Designing a minibinder against a MarR family transcriptional regulator

The target is a MarR family transcriptional regulator from Pseudomonadota.

Target sequence: MEDVVAHCLLTRTRTISRVITSIYDSELRPHGLTSSQFSLLVRIARMKGASRADLARASHQERSTSTRNLQVVLNEGWAEEVTPDSGRSRPILISPAGRALLHAAGPAWRAAQAKARRLLGEEGAASLVSVADSLPPE

Starting minibinder: QLVVSEEDRERLRAYIRRFFERRRERRRARGEEDPEPYLMRLVMEALGLNDPEIMESFQRRMIRAAVERERQ

Modelled complex:
Amino acid sequence: MEDVVAHCLLTRTRTISRVITSIYDSELRPHGLTSSQFSLLVRIARMKGASRADLARASHQERSTSTRNLQVVLNEGWAEEVTPDSGRSRPILISPAGRALLHAAGPAWRAAQAKARRLLGEEGAASLVSVADSLPPE
Amino acid sequence: QLVVSEEDRERLRAYIRRFFERRRERRRARGEEDPEPYLMRLVMEALGLNDPEIMESFQRRMIRAAVERERQ
């Protein structure tokens, strides 16, 4: 029993995720962003016209969580949903204010990254990135 | 290579001020306080709008985006 709990990959993964998330949330707080909202804004800026469905698929999160974060970002004006002329899906674009916010939050994100790397160690951080990059898309 | 004019910088400042004014109004309409009262200043500072040193390429891109949004 104790050995199964001590070696459980699910528990370890959830612990790492929670601790790292807390580091990023703490550093991003002065900019009014959670780490999930920051990541969402980055994804919106990168995908340049993704729909709600596209963003949900890319997030690797449950749809309800993805929808909530997107609603906050849209309500605050950091991103905007555009109505196309032809009935195509509605693209979501980062607003100029959202891009300015991402730029302003850059140092905070880098500080969170540095703190996370120190916590994991260089080998641990490299392994985490390597494993995450090799996972199949959902 | 293009240089960011003071006129362009003033347009970007005006856009950012209007954005945060509208954000404050929307929050007030929802009965919410502004939890980050200094956020506009942080954004302005990061964009170099209060600093004589200039990030020309980034600021020019933001000015174009703001002008395009205002025309739409």

All structures and binding effects described here are computed predictions, not measurements.

1. The first mutant carries L47→A in the binder's second helix and comes out far ahead of the starting design in the prediction. Leucine lies against target A100, whereas alanine only grazes it, and the binder shifts. Binder V43 gains contact with target L101, and binder A46 and D51 settle against target H103, although hydrogen bonds from Y15 to the target A97 backbone and from the A46 backbone to H103 are lost. The smaller side chain plausibly lets its neighbours seat better on the target helix. This mutant becomes the baseline.

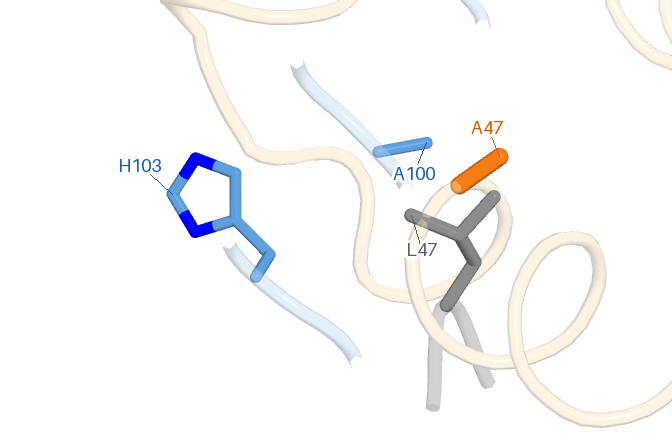
L47→A near target A100 and H103, with the old side chain gray, the new one orange and target residues blue. Only one of the repeated predictions is pictured each time, with dashes for its possible hydrogen bonds; the text follows the consensus of the predictions, so the two can differ.

2. L39→Y in the second helix, with I54→W in the third, falls far behind in the prediction. In the baseline, L39 rests on target H31 and W78, and I54 on target R99 and A100; the mutant has no reliable binding arrangement. Either aromatic ring could crowd a site fitted to a smaller aliphatic group, but their effects cannot be separated. Neither is kept.

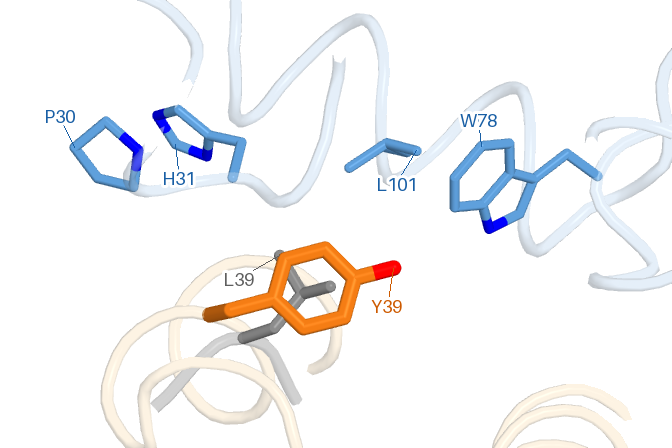
L39→Y with target P30, H31, W78 and L101.

3. With F58→Y in the third helix, the prediction is about level with the baseline. Both rings lie against target P96, a common way for aromatic residues to recognize proline. The added hydroxyl seems to be accommodated without benefit, and phenylalanine stays.

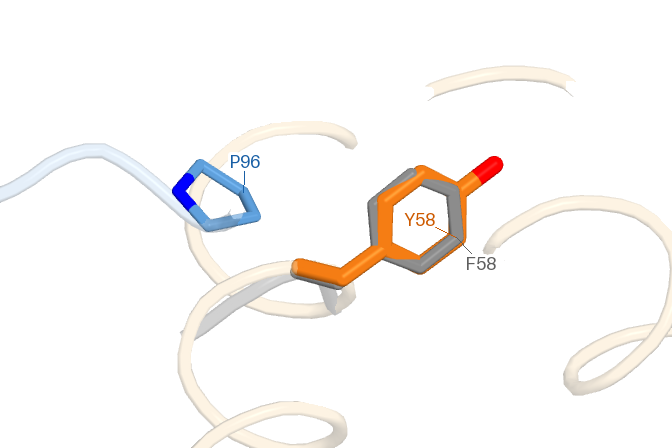
F58→Y beside target P96.

4. Y15→I in the first helix and V43→I in the second together come out far behind in the prediction. Baseline Y15 covers target P96 and A97, while V43 meets target L101. The model cannot place the mutant with confidence. Both positions remain hydrophobic, which suggests that shape matters, though this pair does not show which substitution is responsible.

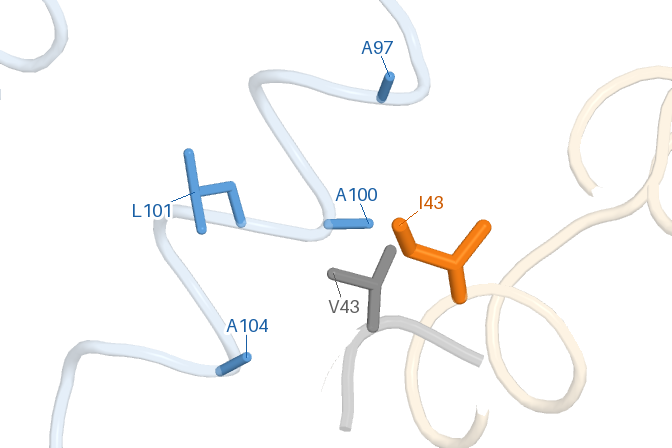
V43→I with target A97, A100, L101 and A104.

5. The mutant combining Y15→D with R61→K, in the third helix, trails the baseline by a wide margin in the prediction. Its placement is uncertain. Aspartate puts a charge where tyrosine covers nonpolar target P96 and A97. Lysine keeps the charge of R61, which lies along target P96 and forms a salt bridge with target E80, but lacks arginine's flat guanidinium group. Either change could contribute.

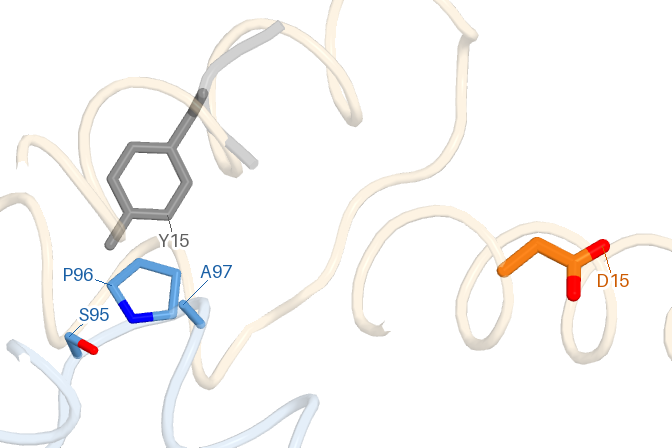
Y15→D laid onto the baseline pose, with target S95, P96 and A97.

6. Pairing Y15→I with R71→E, near the binder's C terminus, gives a mutant far behind in the prediction. No dependable complex emerges. The ring over target P96 and A97 is removed, and the charge reversal turns a salt-bridge partner of target D85 into a group expected to repel it. Y15→I is shared with mutant 4, which casts suspicion on it without isolating it.

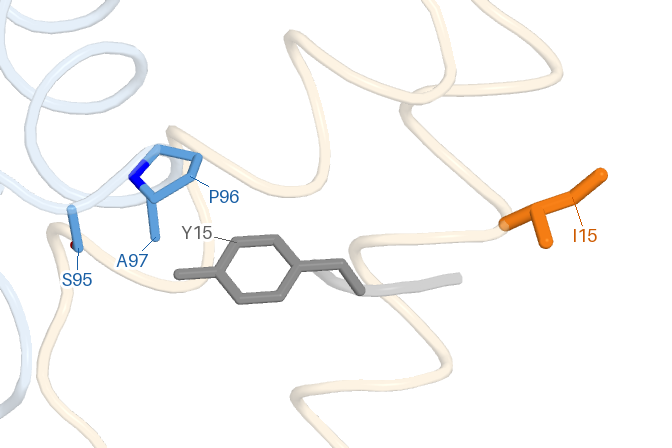
Y15→I superimposed on the baseline pose, with target S95, P96 and A97.

7. D51→P, in the loop between the second and third helices, lands far behind in the prediction. Aspartate lies against target H103, and with proline the binding geometry is unresolved. Proline removes the carboxylate and the backbone NH while stiffening the loop, so the cost may lie in the lost contact, the loop's shape or both.

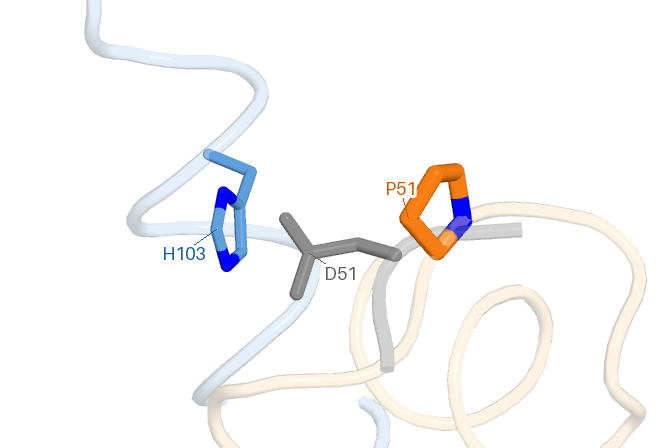
D51→P placed on the baseline pose, beside target H103.

8. V43→A puts the mutant far behind the baseline in the prediction. Valine reaches target L101, but alanine merely brushes target A100. Binder L39 also leaves target W78, and binder R26 loses its hydrogen bonds to the backbone of target N75 and E76. New contacts, from binder R23 to target W78 and binder S57 to the target I94 backbone, apparently do not compensate. In contrast to L47, valine here seems to fill space that the interface needs filled.

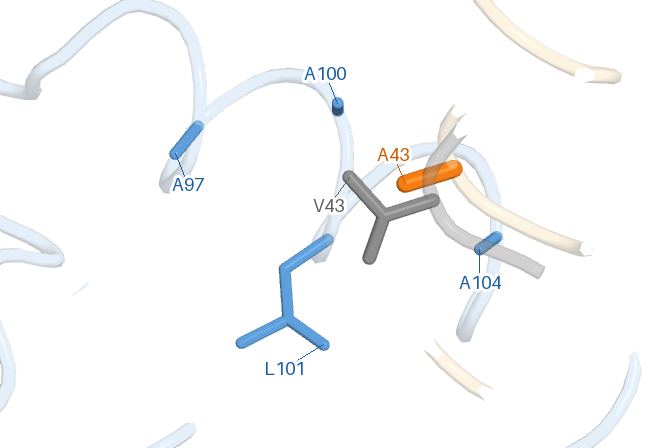
V43→A with target A97, A100, L101 and A104.

9. For I54→Y, the prediction is far behind the baseline. Isoleucine fits against target R99 and A100, while the tyrosine mutant cannot be reliably docked. Together with the tryptophan of mutant 2, this suggests that the site has little room for a large, rigid ring.

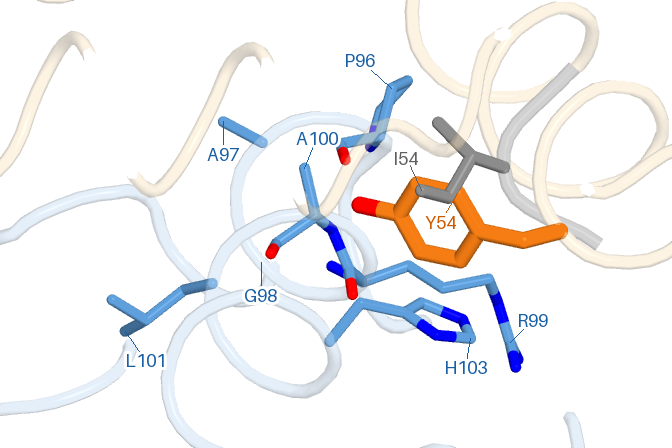
I54→Y laid onto the baseline pose, with target P96 through L101 and H103.

10. L12→G in the first helix, combined with R61→Q, comes out far behind in the prediction. The model finds no convincing arrangement. L12 only skims target P96, but glycine could weaken the binder's helix; glutamine lacks the charge with which R61 pairs with target E80. Both explanations are plausible, and neither is tested alone.

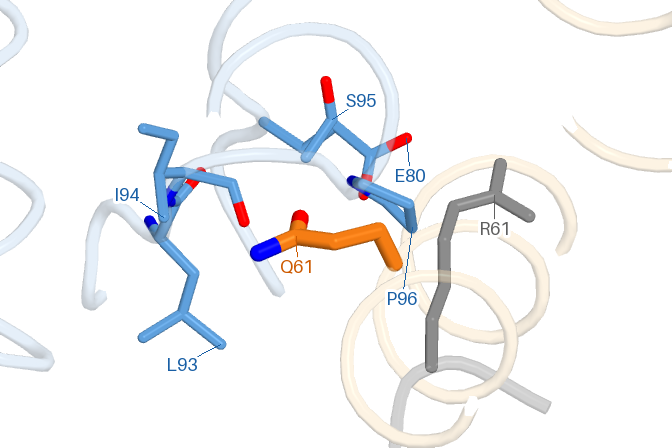
R61→Q set on the baseline pose, with target E80 and L93 through P96.

11. The F58→I mutant drops far behind in the prediction. Phenylalanine's contact with target P96 gives way to an uncertain complex. Since tyrosine is tolerated here and isoleucine is not, the likely requirement is a flat aromatic face against the proline, beyond hydrophobicity alone.

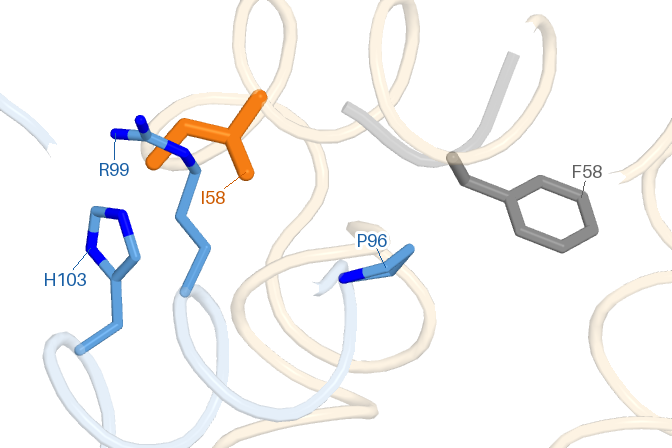
F58→I overlaid on the baseline pose, with target P96, R99 and H103.

12. On its own, Y15→L comes out far behind in the prediction. The model no longer settles on a binding position, and this time the loss can be assigned to position 15. Leucine is hydrophobic and suits a helix, but presumably cannot reproduce the way tyrosine covers target P96 and A97.

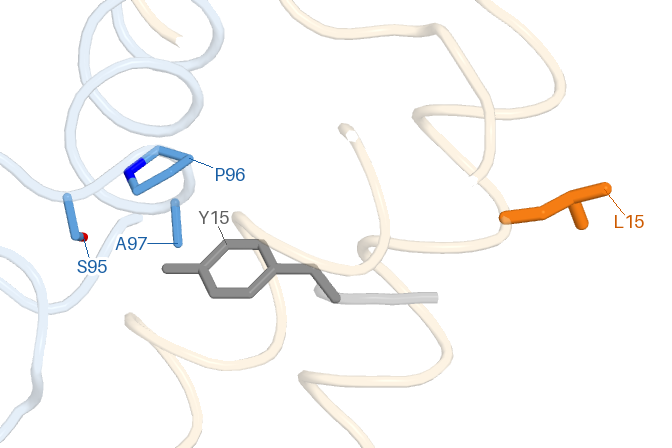
Y15→L laid onto the baseline pose, with target S95, P96 and A97.

13. R23→D, in the first helix, leaves the mutant far behind in the prediction. Arginine forms a salt bridge with target E76, whereas the aspartate mutant has no well-defined placement. A short acidic side chain would forfeit that pairing and bring like charges together, which probably explains the result.

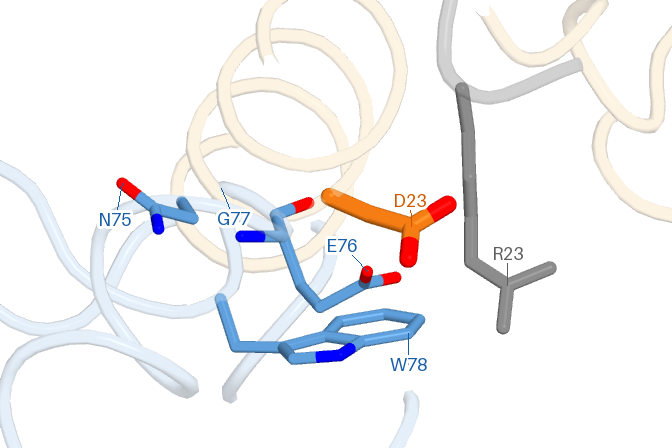
R23→D placed on the baseline pose, with target N75, E76, G77 and W78.

14. Two loop substitutions, E36→Q and D51→E, together finish far behind in the prediction. In the baseline, E36 rests against target P30 and G32, and D51 against target H103; the mutant's placement is unreliable. One substitution removes a charge and the other lengthens a side chain by a methylene. The contacts do not explain so large a loss from such conservative changes.

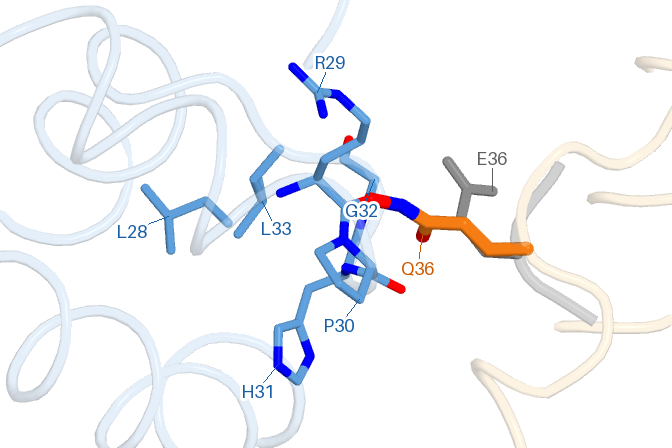
E36→Q with target L28 through L33.

15. R27→H in the first helix and S57→A in the third come out clearly ahead in the prediction. R27 forms a salt bridge with target E76, which histidine only just reaches. S57 lightly touches target I94, S95, P96 and R99, and alanine retains just a faint contact with P96. These diminished contacts do not explain the gain. Alanine may stabilize the helix, but neither substitution can be credited alone. Both enter the baseline.

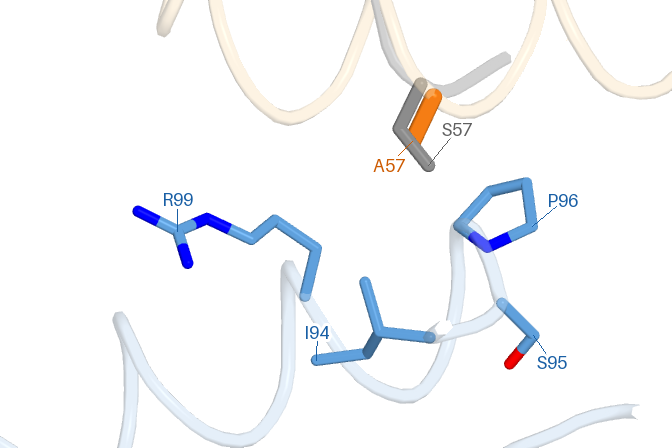
S57→A with target I94, S95, P96 and R99.

16. Y15→L, now made in the updated baseline, again falls far behind in the prediction. Without tyrosine on target P96 and A97, the complex is once more poorly defined. The substitutions at 27 and 57 evidently do not relieve the dependence on this residue.

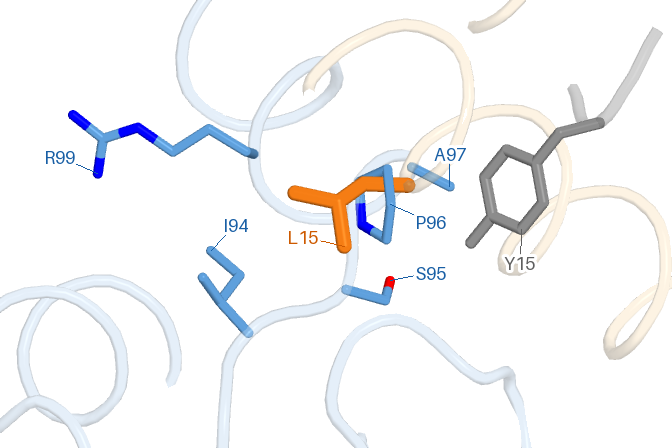
Y15→L superimposed on the baseline pose, with target I94 through A97 and R99.

17. The prediction for Y15→W is far behind the baseline. Tryptophan offers an aromatic face for target P96 and A97, yet yields no trustworthy binding geometry. With smaller and larger replacements both faring poorly, the site appears to select tyrosine's particular size and shape, and perhaps its hydroxyl.

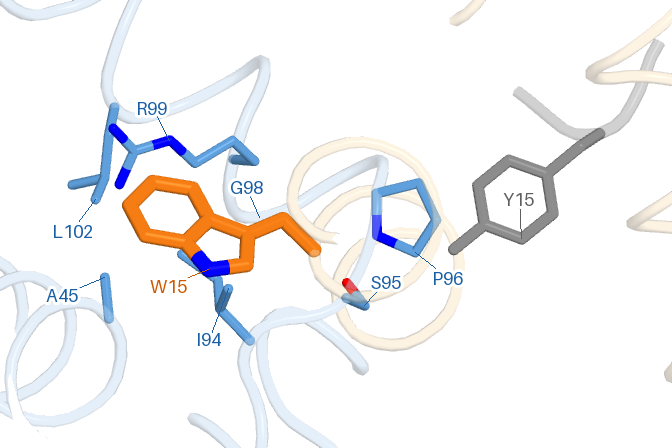
Y15→W laid onto the baseline pose, with target A45, I94 through P96, G98, R99 and L102.

18. L49→E, in the loop after the second helix, moves clearly ahead in the prediction. Leucine scarcely meets target H103, whereas glutamate forms a hydrogen bond with it. The gain plausibly comes from replacing a little-used hydrophobic group with an acceptor suited to the imidazole ring. E49 joins the baseline.

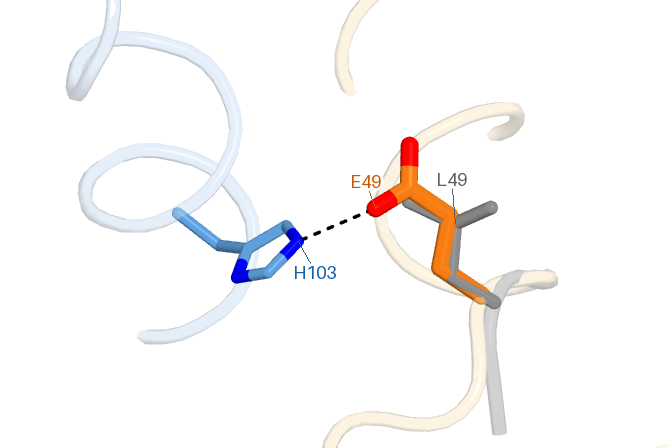
L49→E beside target H103.

19. With P37→E, in the loop before the second helix, the mutant comes out far behind in the prediction. Proline has no persistent contact with the target, so no lost contact explains why the mutant cannot be confidently placed. Proline may hold the loop in a shape that positions binder E36 and L39, or the new charge may be unwelcome near target E76. P37 is retained.

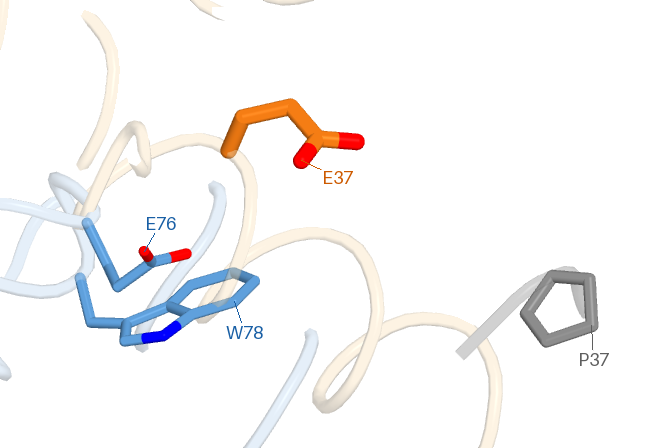
P37→E set on the baseline pose, with target E76 and W78.

The best design is mutant 18, which carries R27→H, L47→A, L49→E and S57→A. It is far ahead of the starting design in the prediction, with a confidently modelled interface.

Final minibinder: QLVVSEEDRERLRAYIRRFFERRRERHRARGEEDPEPYLMRLVMEAAGENDPEIMEAFQRRMIRAAVERERQ

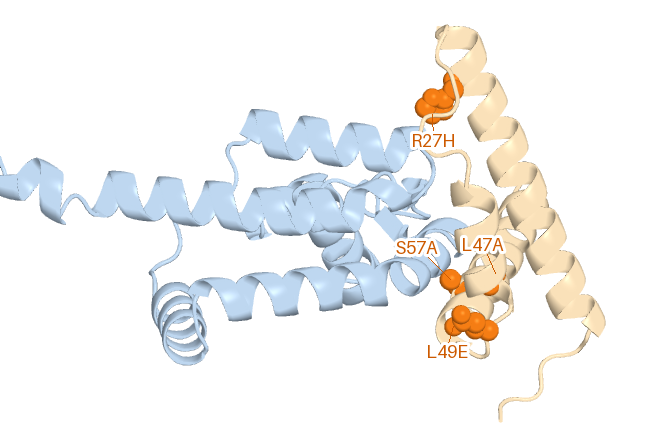
The final complex, with the target pale blue, the binder pale orange and side chains that differ from the start as orange spheres.

The predictions favor a closely fitted nonpolar centre over target W78 and the helix running from P96 to A104. Target P96 is best served by tyrosine at binder position 15 and phenylalanine or tyrosine at 58. Along that helix, the favored residues are compact: alanine at 47, valine at 43 against L101, and isoleucine at 54 against R99, A100 and H103. Binder F19, F20 and L39 cover target W78, though none is tested alone.

Around this centre, the predictions favor complementary polar groups. Target E76 takes a salt bridge from binder R23 and, in the final model, a hydrogen bond from H27, while R26 bonds to the backbone of target N75 and E76. Target H103 hydrogen-bonds with the acidic E49 and D51. Binder R61 and R64 pair with target E80, and binder E53 with target R99, although their individual contributions are not established.

The predictions disfavor replacing Y15, even with tryptophan, losing the ring at 58, adding a large ring at 54, trimming V43 to alanine and placing an acid at 23. They also argue for caution in the loops, where introducing proline at 51 or replacing it with glutamate at 37 carries a large predicted cost.